# Mutating a minibinder against a mandelate racemase-type domain protein

The starting design is a 63-residue, three-helix minibinder that lays its first and third helices against a mandelate racemase/muconate lactonizing enzyme N-terminal domain-containing protein from unclassified Elusimicrobiota. All structures and outcomes here are model predictions, not experimental results.

Target: MLTDIKIKEIRVDFKEEKFRLPLKFGTGVIKYITLMTAKAVVENGRGKVAEGYGNILLSDIWGFPSTCLTHEERDKAMRQVGIAYANLVENHREISHPINIYLETKTELGGISESVSKKLNLKEEMPLLGALVCASPIDAALHDAFGKVNEISTYDGYGPKFMDKHLGYLLGQKYKGKYIANLQ

Starting binder: HSSSSSSMAVVKAVQRIMMIAMYNPEKAKRMLRQLIKEVEENPDDEELQELAAELKKVLKMMQ

Modelled complex:
């Protein structure tokens, strides 16, 4: 279809952010979280080019819960899975829809997760949810870019309809009035 | 496969719940219990059943 996309570039970035209000979790307190941002540059069958963006709070509490691994160990693993998946998607050459790109590339996600755990000598494997969390900003960036390049609206579950509070409440002034869907 | 698309929908729901947990943990727990119930209502989807088990572990850690 002329609306299908070829991937020109995938970039990911990670930034440690401090919670405005530290999160209590069991007997501990969680003060920091990694913000993962993805950019996708795509071209459609009409030769139009656009950039799309996706974000996630890369929570090890939710994606990689563990009583044995530290935050640092789990965060490092999640960042490496995100980077490896970004590289896989950037090398995807077939022109298709973002859903098809995801379905084809997700088949390698388990292998990526396992390889990262082995490289880092982790005593536990990253759960499926953790790997999917790491992949989700790239998937979101592709869908955002697809909508922009084809001039159609992109459905996104990260907007104000689905969240009670914006990122400024959670992360501070520089994100005031922003939601994950709005971070570009 | 359509179940794979459902797993990414679960990730999006988890992101919403996680954001709420940071300032309203009791609402987040209620939403997480409901999500687990909805995910478990897919008994033949092994990926969704695996996600439900993982979410139950998170819910237990929130207690």
């Amino acid at each position: 279809m002329l609306t299908d996309i070829k991937i020109k570039e995938i970039r990911v970035d990670f930034k440690e952010e401090k919670f405005r209000l530290p999160l209590k979790f069991g007997t501990g307190v969680i003060k920091y979280i990694t913000l993962m941002t993805a950019k996708a540059v795509v071209e459609n069958g009409r030769g139009k080019v656009a950039e799309g963006y996706g974000n996630i709070l890369l929570s090890d509490i939710w994606g990689f819960p563990s009583t044995c691994l530290t935050h640092e160990e789990r965060d490092k693993a999640m960042r490496q899975v995100g980077i490896a998946y970004a590289n896989l998607v950037e090398n995807h050459r077939e022109i298709s829809h973002p859903i098809n790109i995801y379905l084809e590339t997700k088949t390698e996600l388990g292998g990526i997760s396992e390889s990262v755990s082995k490289k880092l000598n982790l005593k536990e494997e990253m759960p499926l949810l953790g790997a999917l969390v790491c992949a989700s900003p790239i998937d979101a960036a592709l869908h955002d870019a697809f909508g922009k390049v084809n001039e159609i609206s992109t459905y996104d579950g990260y907007g104000p309809k689905f969240m009670d509070k914006h990122l400024g409440y959670l992360l501070g002034q520089k994100y005031k009035g922003k939601y994950i869907a709005n971070l570009q | 496969h359509s179940s794979s698309s459902s797993s990414m929908a679960v990730v999006k729901a988890v992101q919403r719940i996680m954001m709420i947990a940071m300032y309203n943990p009791e609402k987040a727990k209620r939403m997480l219990r409901q999500l687990i119930k909805e995910v478990e209502e897919n008994p033949d989807d092994e990926e969704l059943q695996e996600l439900a088990a993982e979410l139950k572990k998170v819910l237990k850690m929130m207690q």

The binder's Val14, Ile17, Met18, Leu32, Val58 and Met62 gather around target Trp62. Binder Met8 rests against target Tyr102, Ser136 and Asp139, and Val11 against Leu132 and Val133. From helix 3, Leu51 meets target Leu128, Leu129 and Leu132, Glu47 forms a salt bridge with target Lys106, and Glu54 hydrogen-bonds to the backbone of target Leu128 and Leu129.

Each variant is built on and compared with the parent sequence, the best design up to that point.

## S5M, I17F and V58I

In the S5M, I17F, V58I variant, the predicted interaction with the target is preserved. Phe17 and Ile58 lie against target Trp62, as their smaller predecessors do, while the loop residue Met5 finds no stable partner. The added hydrophobic bulk reaches no new target residue, and the parent sequence stays.

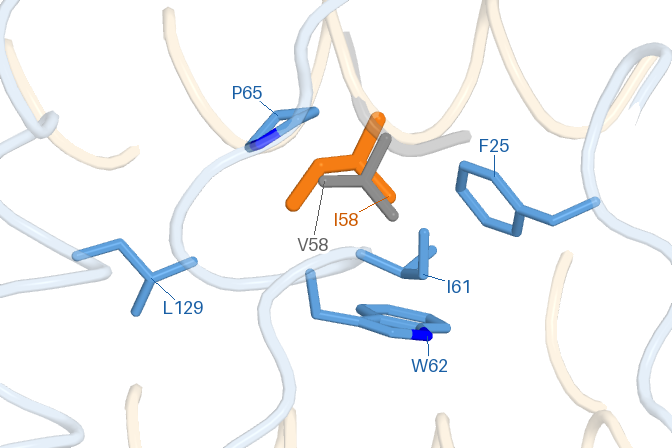
V58I beside target Phe25, Trp62 and Pro65, with the old side chain gray, the new one orange and target residues blue. The close-ups each come from a single predicted structure, whose polar contacts are dashed; a bond that most other predictions lack is treated as absent in the text.

## E47W, E54M and K57L

With E47W, E54M and K57L, the binder is expected to bind about as strongly. Trp47 trades the salt bridge for nonpolar contact with target Lys106 and adds Leu132. Met54 loses the backbone hydrogen bonds but reaches target Pro65, which Leu57 only grazes. The pose shifts, and new hydrophobic contact may offset the lost polar bonds. None of these mutations is kept.

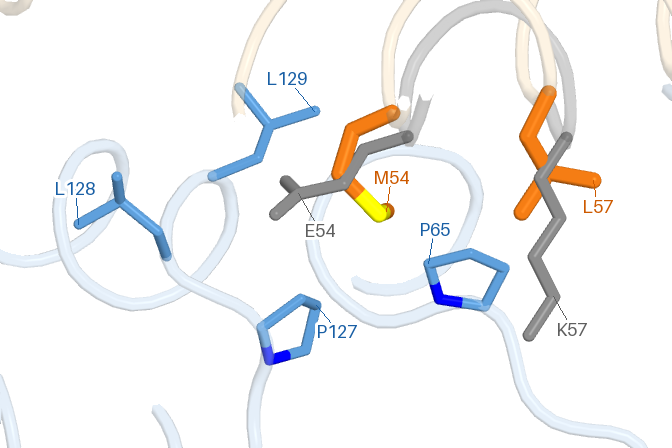
E54M and K57L near target Pro65, Pro127, Leu128 and Leu129.

## K12P

K12P improves predicted affinity for the target. Neither lysine nor proline at this helix 1 position makes a steady target contact, but binder Val11 gains target Ser136 and binder Val14 gains target Leu129. Proline restricts the backbone and may reseat the early part of the helix, though the contacts do not establish this. K12P enters the parent sequence.

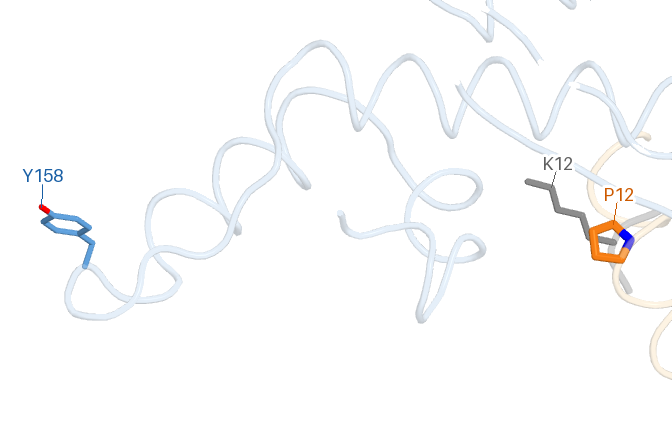
K12P near target Tyr158.

## Q15M, Y23E and V58I

Judged against the parent sequence, Q15M, Y23E and V58I together confer improved binding in the model. Gln15 touches target Ile56 and hydrogen-bonds to the Leu57 backbone. Met15 gives up that bond and extends to target Tyr158 and Ile180, nonpolar surroundings that suit its flexible side chain. Glu23 forms a salt bridge with target Lys165, where tyrosine has no steady contact, and Ile58 stays against target Trp62.

The new contacts at positions 15 and 23 are plausible causes, but neither is isolated. All three mutations are carried forward.

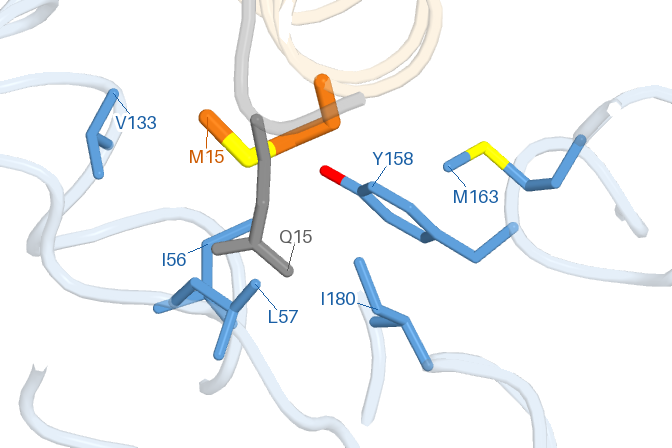
Q15M among target Ile56, Tyr158 and Ile180.

## S7P, M18A and E50Q

For S7P, M18A and E50Q, the model expects binding to hold. Pro7 only brushes the target, and Gln50 keeps the glutamate's contact with target Leu128. Ala18 retains target Trp62 but loses Leu57, and in the shifted pose binder Met19 leaves target Leu167 and Leu170. The contacts do not explain why these losses are tolerated. The parent sequence is unchanged.

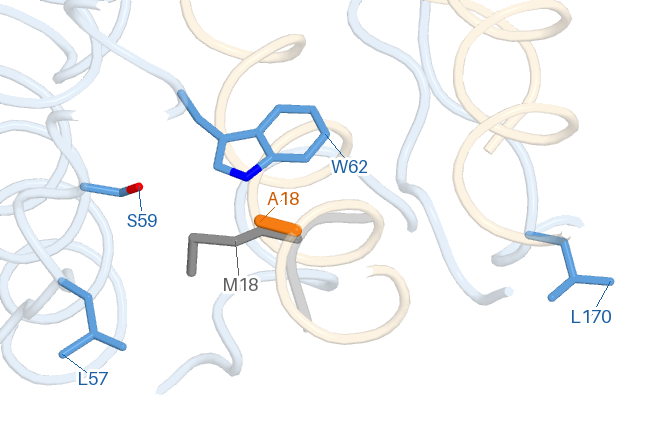
M18A near target Leu57 and Trp62.

## M15Q, E47F and M61R

In the M15Q, E47F, M61R variant, the modelled interaction is weakened. Gln15 loses target Tyr158 and Ile180 and only skims Ile56. Phe47 replaces the salt bridge to target Lys106 with nonpolar contact, while Arg61 keeps methionine's partners, target Phe25 and Pro65. The pose shifts, and binder Val14, Ile17 and Met18 lose earlier contacts. A less well seated helix 1 may be responsible, but no single mutation can be blamed, and the set is dropped.

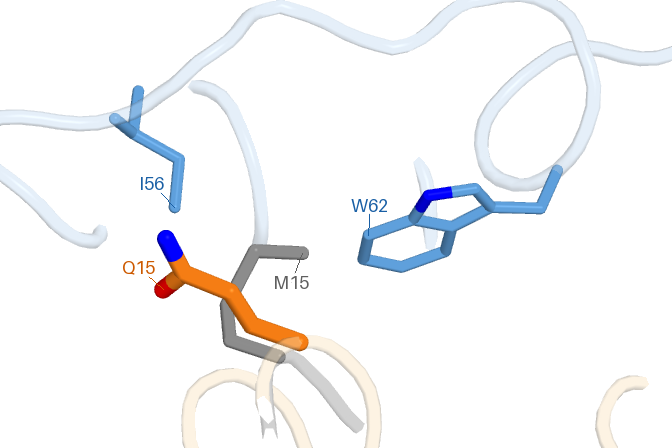
M15Q near target Ile56 and Trp62, with the old binder laid onto the new pose.

## A9G

Mutated by A9G, the binder is predicted to bind about as strongly. Neither residue makes steady contact with the target from this helix 1 position. Glycine usually destabilizes helices, but no cost shows here. Ala9 stays.

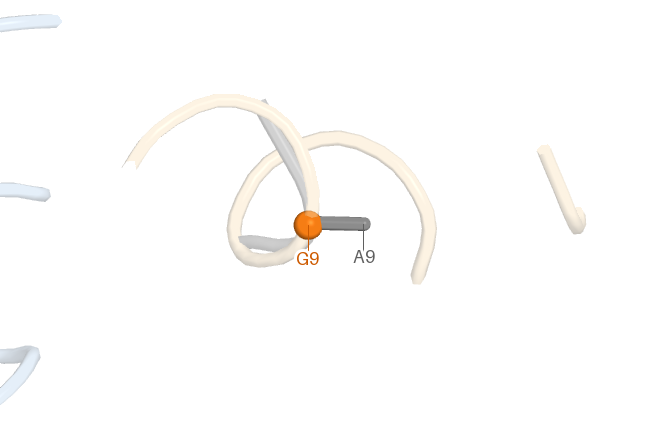
A9G, with no target residue close enough to be drawn.

## M61V

M61V leaves predicted affinity about as it is. Near the end of helix 3, the shorter valine keeps target Phe25 and loses Pro65, suggesting that the latter contact contributes little. Met61 stays.

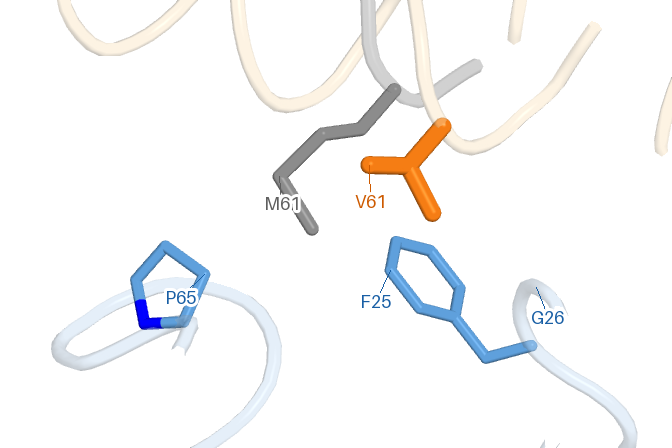
M61V beside target Phe25 and Pro65.

## E50Y

Relative to the parent sequence, E50Y confers diminished predicted binding. Tyrosine touches target Leu128 just as glutamate does. Elsewhere, binder Glu23 gains a hydrogen bond to target Tyr169 and Met19 loses target Leu167. The local contacts do not explain the decline, and the mutation is dropped.

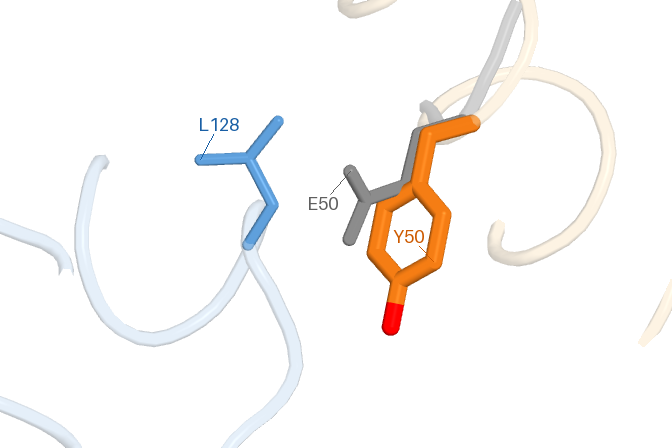
E50Y beside target Leu128.

## E50R

For E50R, the model expects binding to hold. Arginine also lies against target Leu128, so the sign of the charge at this helix 3 position appears unimportant. The mutation is not adopted.

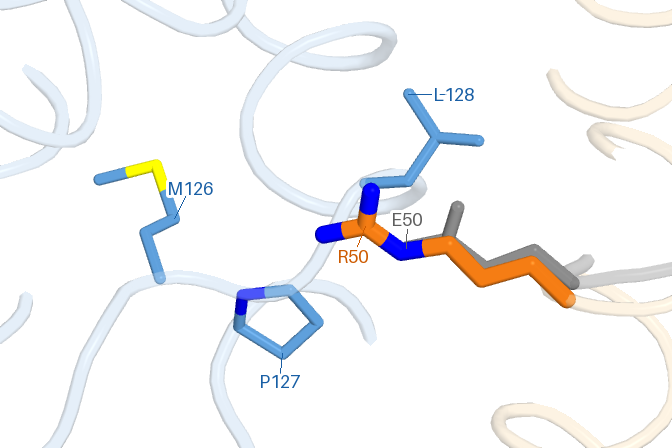
E50R near target Met126, Pro127 and Leu128.

## E50A

In the E50A variant, the computed interaction is preserved. Alanine scarcely reaches target Leu128, and binder Arg16 gains a salt bridge with target Asp164. Position 50 seems to need neither charge nor length, although tyrosine is disfavored. Glu50 remains.

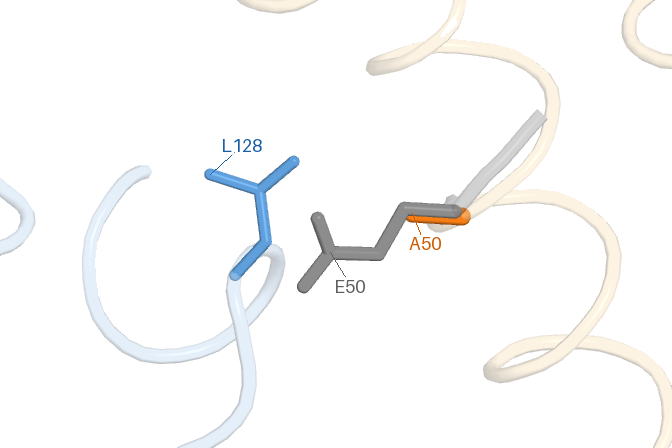
E50A beside target Leu128.

## L51Y

With L51Y, the binder is expected to bind far less strongly. Tyrosine meets the same target residues as leucine: Leu128, Leu129 and Leu132. However, binder Val14 loses target Leu129, and Glu54 moves its nonpolar contact from Leu128 to Leu129. A rigid, hydroxyl-bearing ring probably fits this aliphatic patch poorly and disturbs its neighbors. Leu51 is retained.

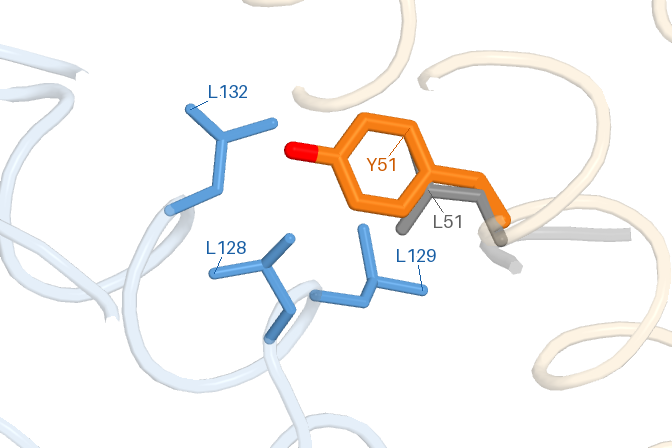
L51Y against target Leu128, Leu129 and Leu132.

## M18S, E23D and E47I

Together, M18S, E23D and E47I weaken predicted affinity. Ser18 keeps target Trp62 but loses Leu57. Asp23 preserves the salt bridge to target Lys165, whereas Ile47 cannot form one with Lys106. Binder Leu32 also leaves target Trp62.

A polar serine in a hydrophobic cluster and the lost charge pair could each contribute. Neither is a certain cause, since earlier variants tolerate a small residue at 18 or an uncharged one at 47. The set is dropped.

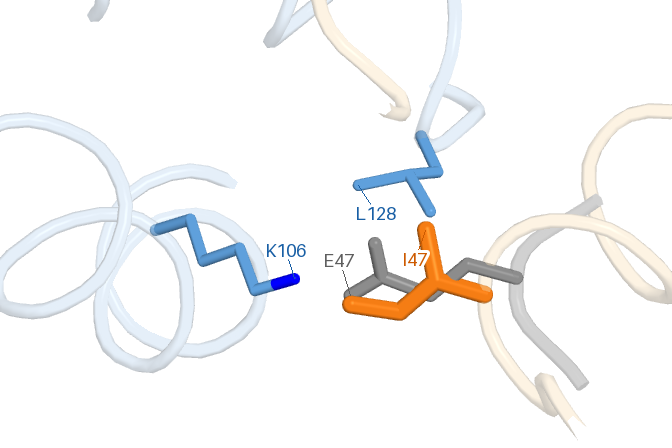
E47I near target Lys106 and Leu128.

## K27R

Compared with the parent sequence, K27R confers essentially no change in predicted binding. From helix 2, arginine forms a salt bridge with target Asp164, which lysine only brushes. Competition from water may limit the value of this pair. Lys27 stays.

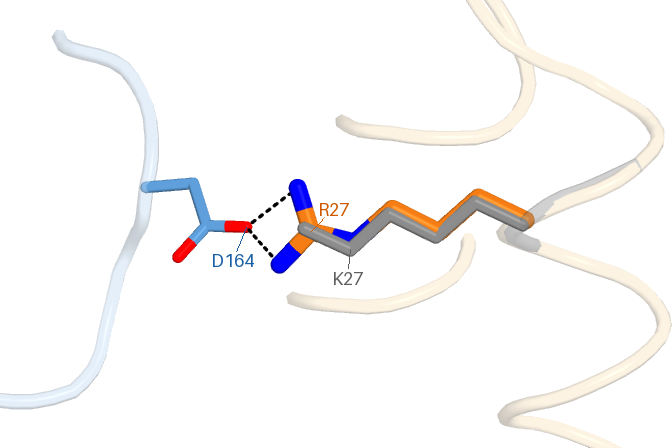
K27R beside target Asp164.

## A21G

For A21G, the model expects binding to hold. Glycine loses alanine's faint helix 1 contact with target Trp62, while binder Ser5 gains target Tyr102 and Met19 gains target Met163. The methyl group appears dispensable, but the parent sequence keeps it.

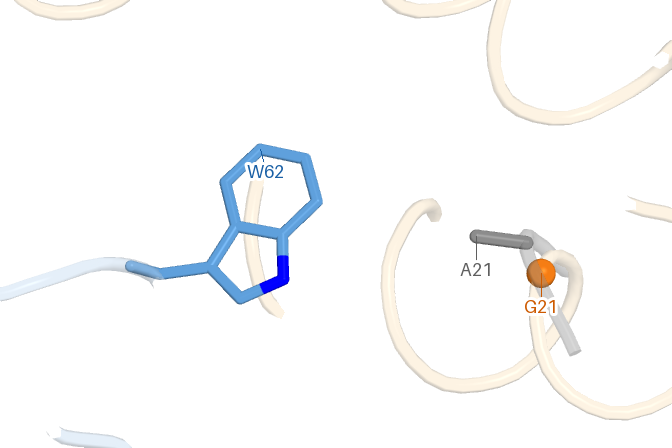
A21G near target Trp62.

## V11A, M15V and E23R

In the V11A, M15V, E23R variant, the predicted interaction is preserved. Ala11 loses target Ser136, Val15 exchanges target Tyr158 and Ile180 for Val133, and Arg23 gives up the salt bridge to target Lys165. The pose shifts, bringing binder Met18 to target Ser59, Met19 to Leu57 and Ala21 to Trp62. This repacking may compensate, so Met15 and Glu23 do not appear indispensable. The mutations are not kept.

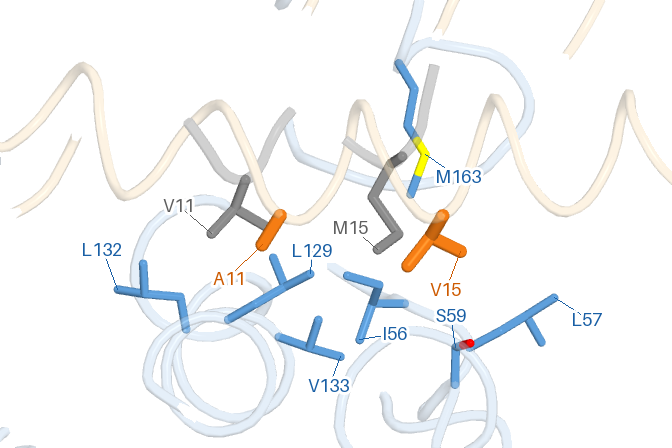
V11A and M15V near target Ile56, Leu132 and Val133.

## I58T

Mutated by I58T, the binder is predicted to bind about as strongly. Threonine, β-branched like isoleucine and valine, maintains the contact with target Trp62. Binder Arg16 gains a salt bridge with target Asp164, and Met22 reaches target Leu21. Shape may matter more than hydrophobicity at position 58. Ile58 remains.

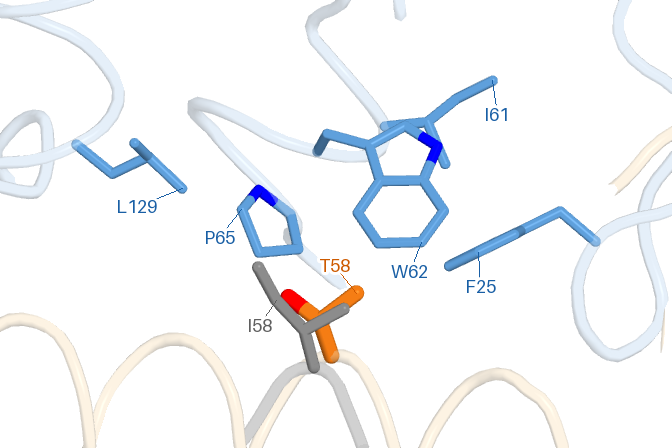
I58T beside target Phe25, Trp62 and Pro65.

## The final design

The best design overall carries K12P, Q15M, Y23E and V58I. It is predicted to bind better than the starting design, with a confidently modelled interface in which Pro12 now touches target Tyr158.

Final binder: HSSSSSSMAVVPAVMRIMMIAMENPEKAKRMLRQLIKEVEENPDDEELQELAAELKKILKMMQ

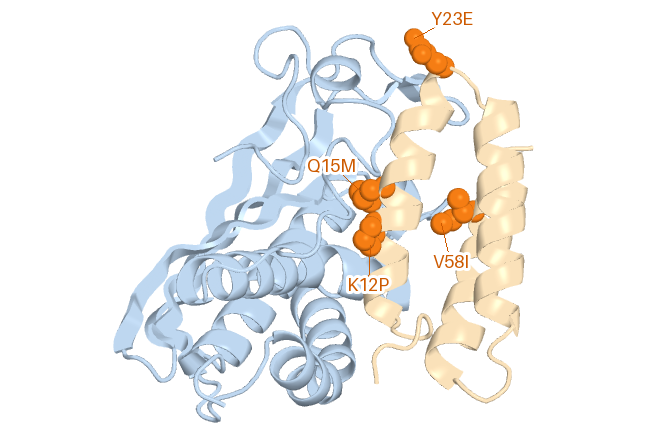
The final complex, with the target pale blue, the binder pale orange and side chains that differ from the start as orange spheres.

## What this target wants from a binder

The predictions favor a largely hydrophobic face spanning helices 1 and 3. Binder positions 14, 17, 18, 32, 58 and 62 surround target Trp62, with valine, isoleucine or threonine acceptable at 58. Met8 and Val11 cover the target helix around Ser136, and Leu51 suits the patch formed by target Leu128, Leu129 and Leu132.

Proline is favored at binder position 12. So is the combination that places Met15 against target Ile56, Tyr158 and Ile180 and Glu23 opposite target Lys165, although a shifted pose can do without both. Glu47 and Glu54 supply polar anchors that are reasonable to keep, since no variant replacing them improves predicted binding.

The predictions argue against tyrosine at 50 and especially at 51, and against the combinations M15Q, E47F, M61R and M18S, E23D, E47I. An extra salt bridge to target Asp164 brings no predicted gain.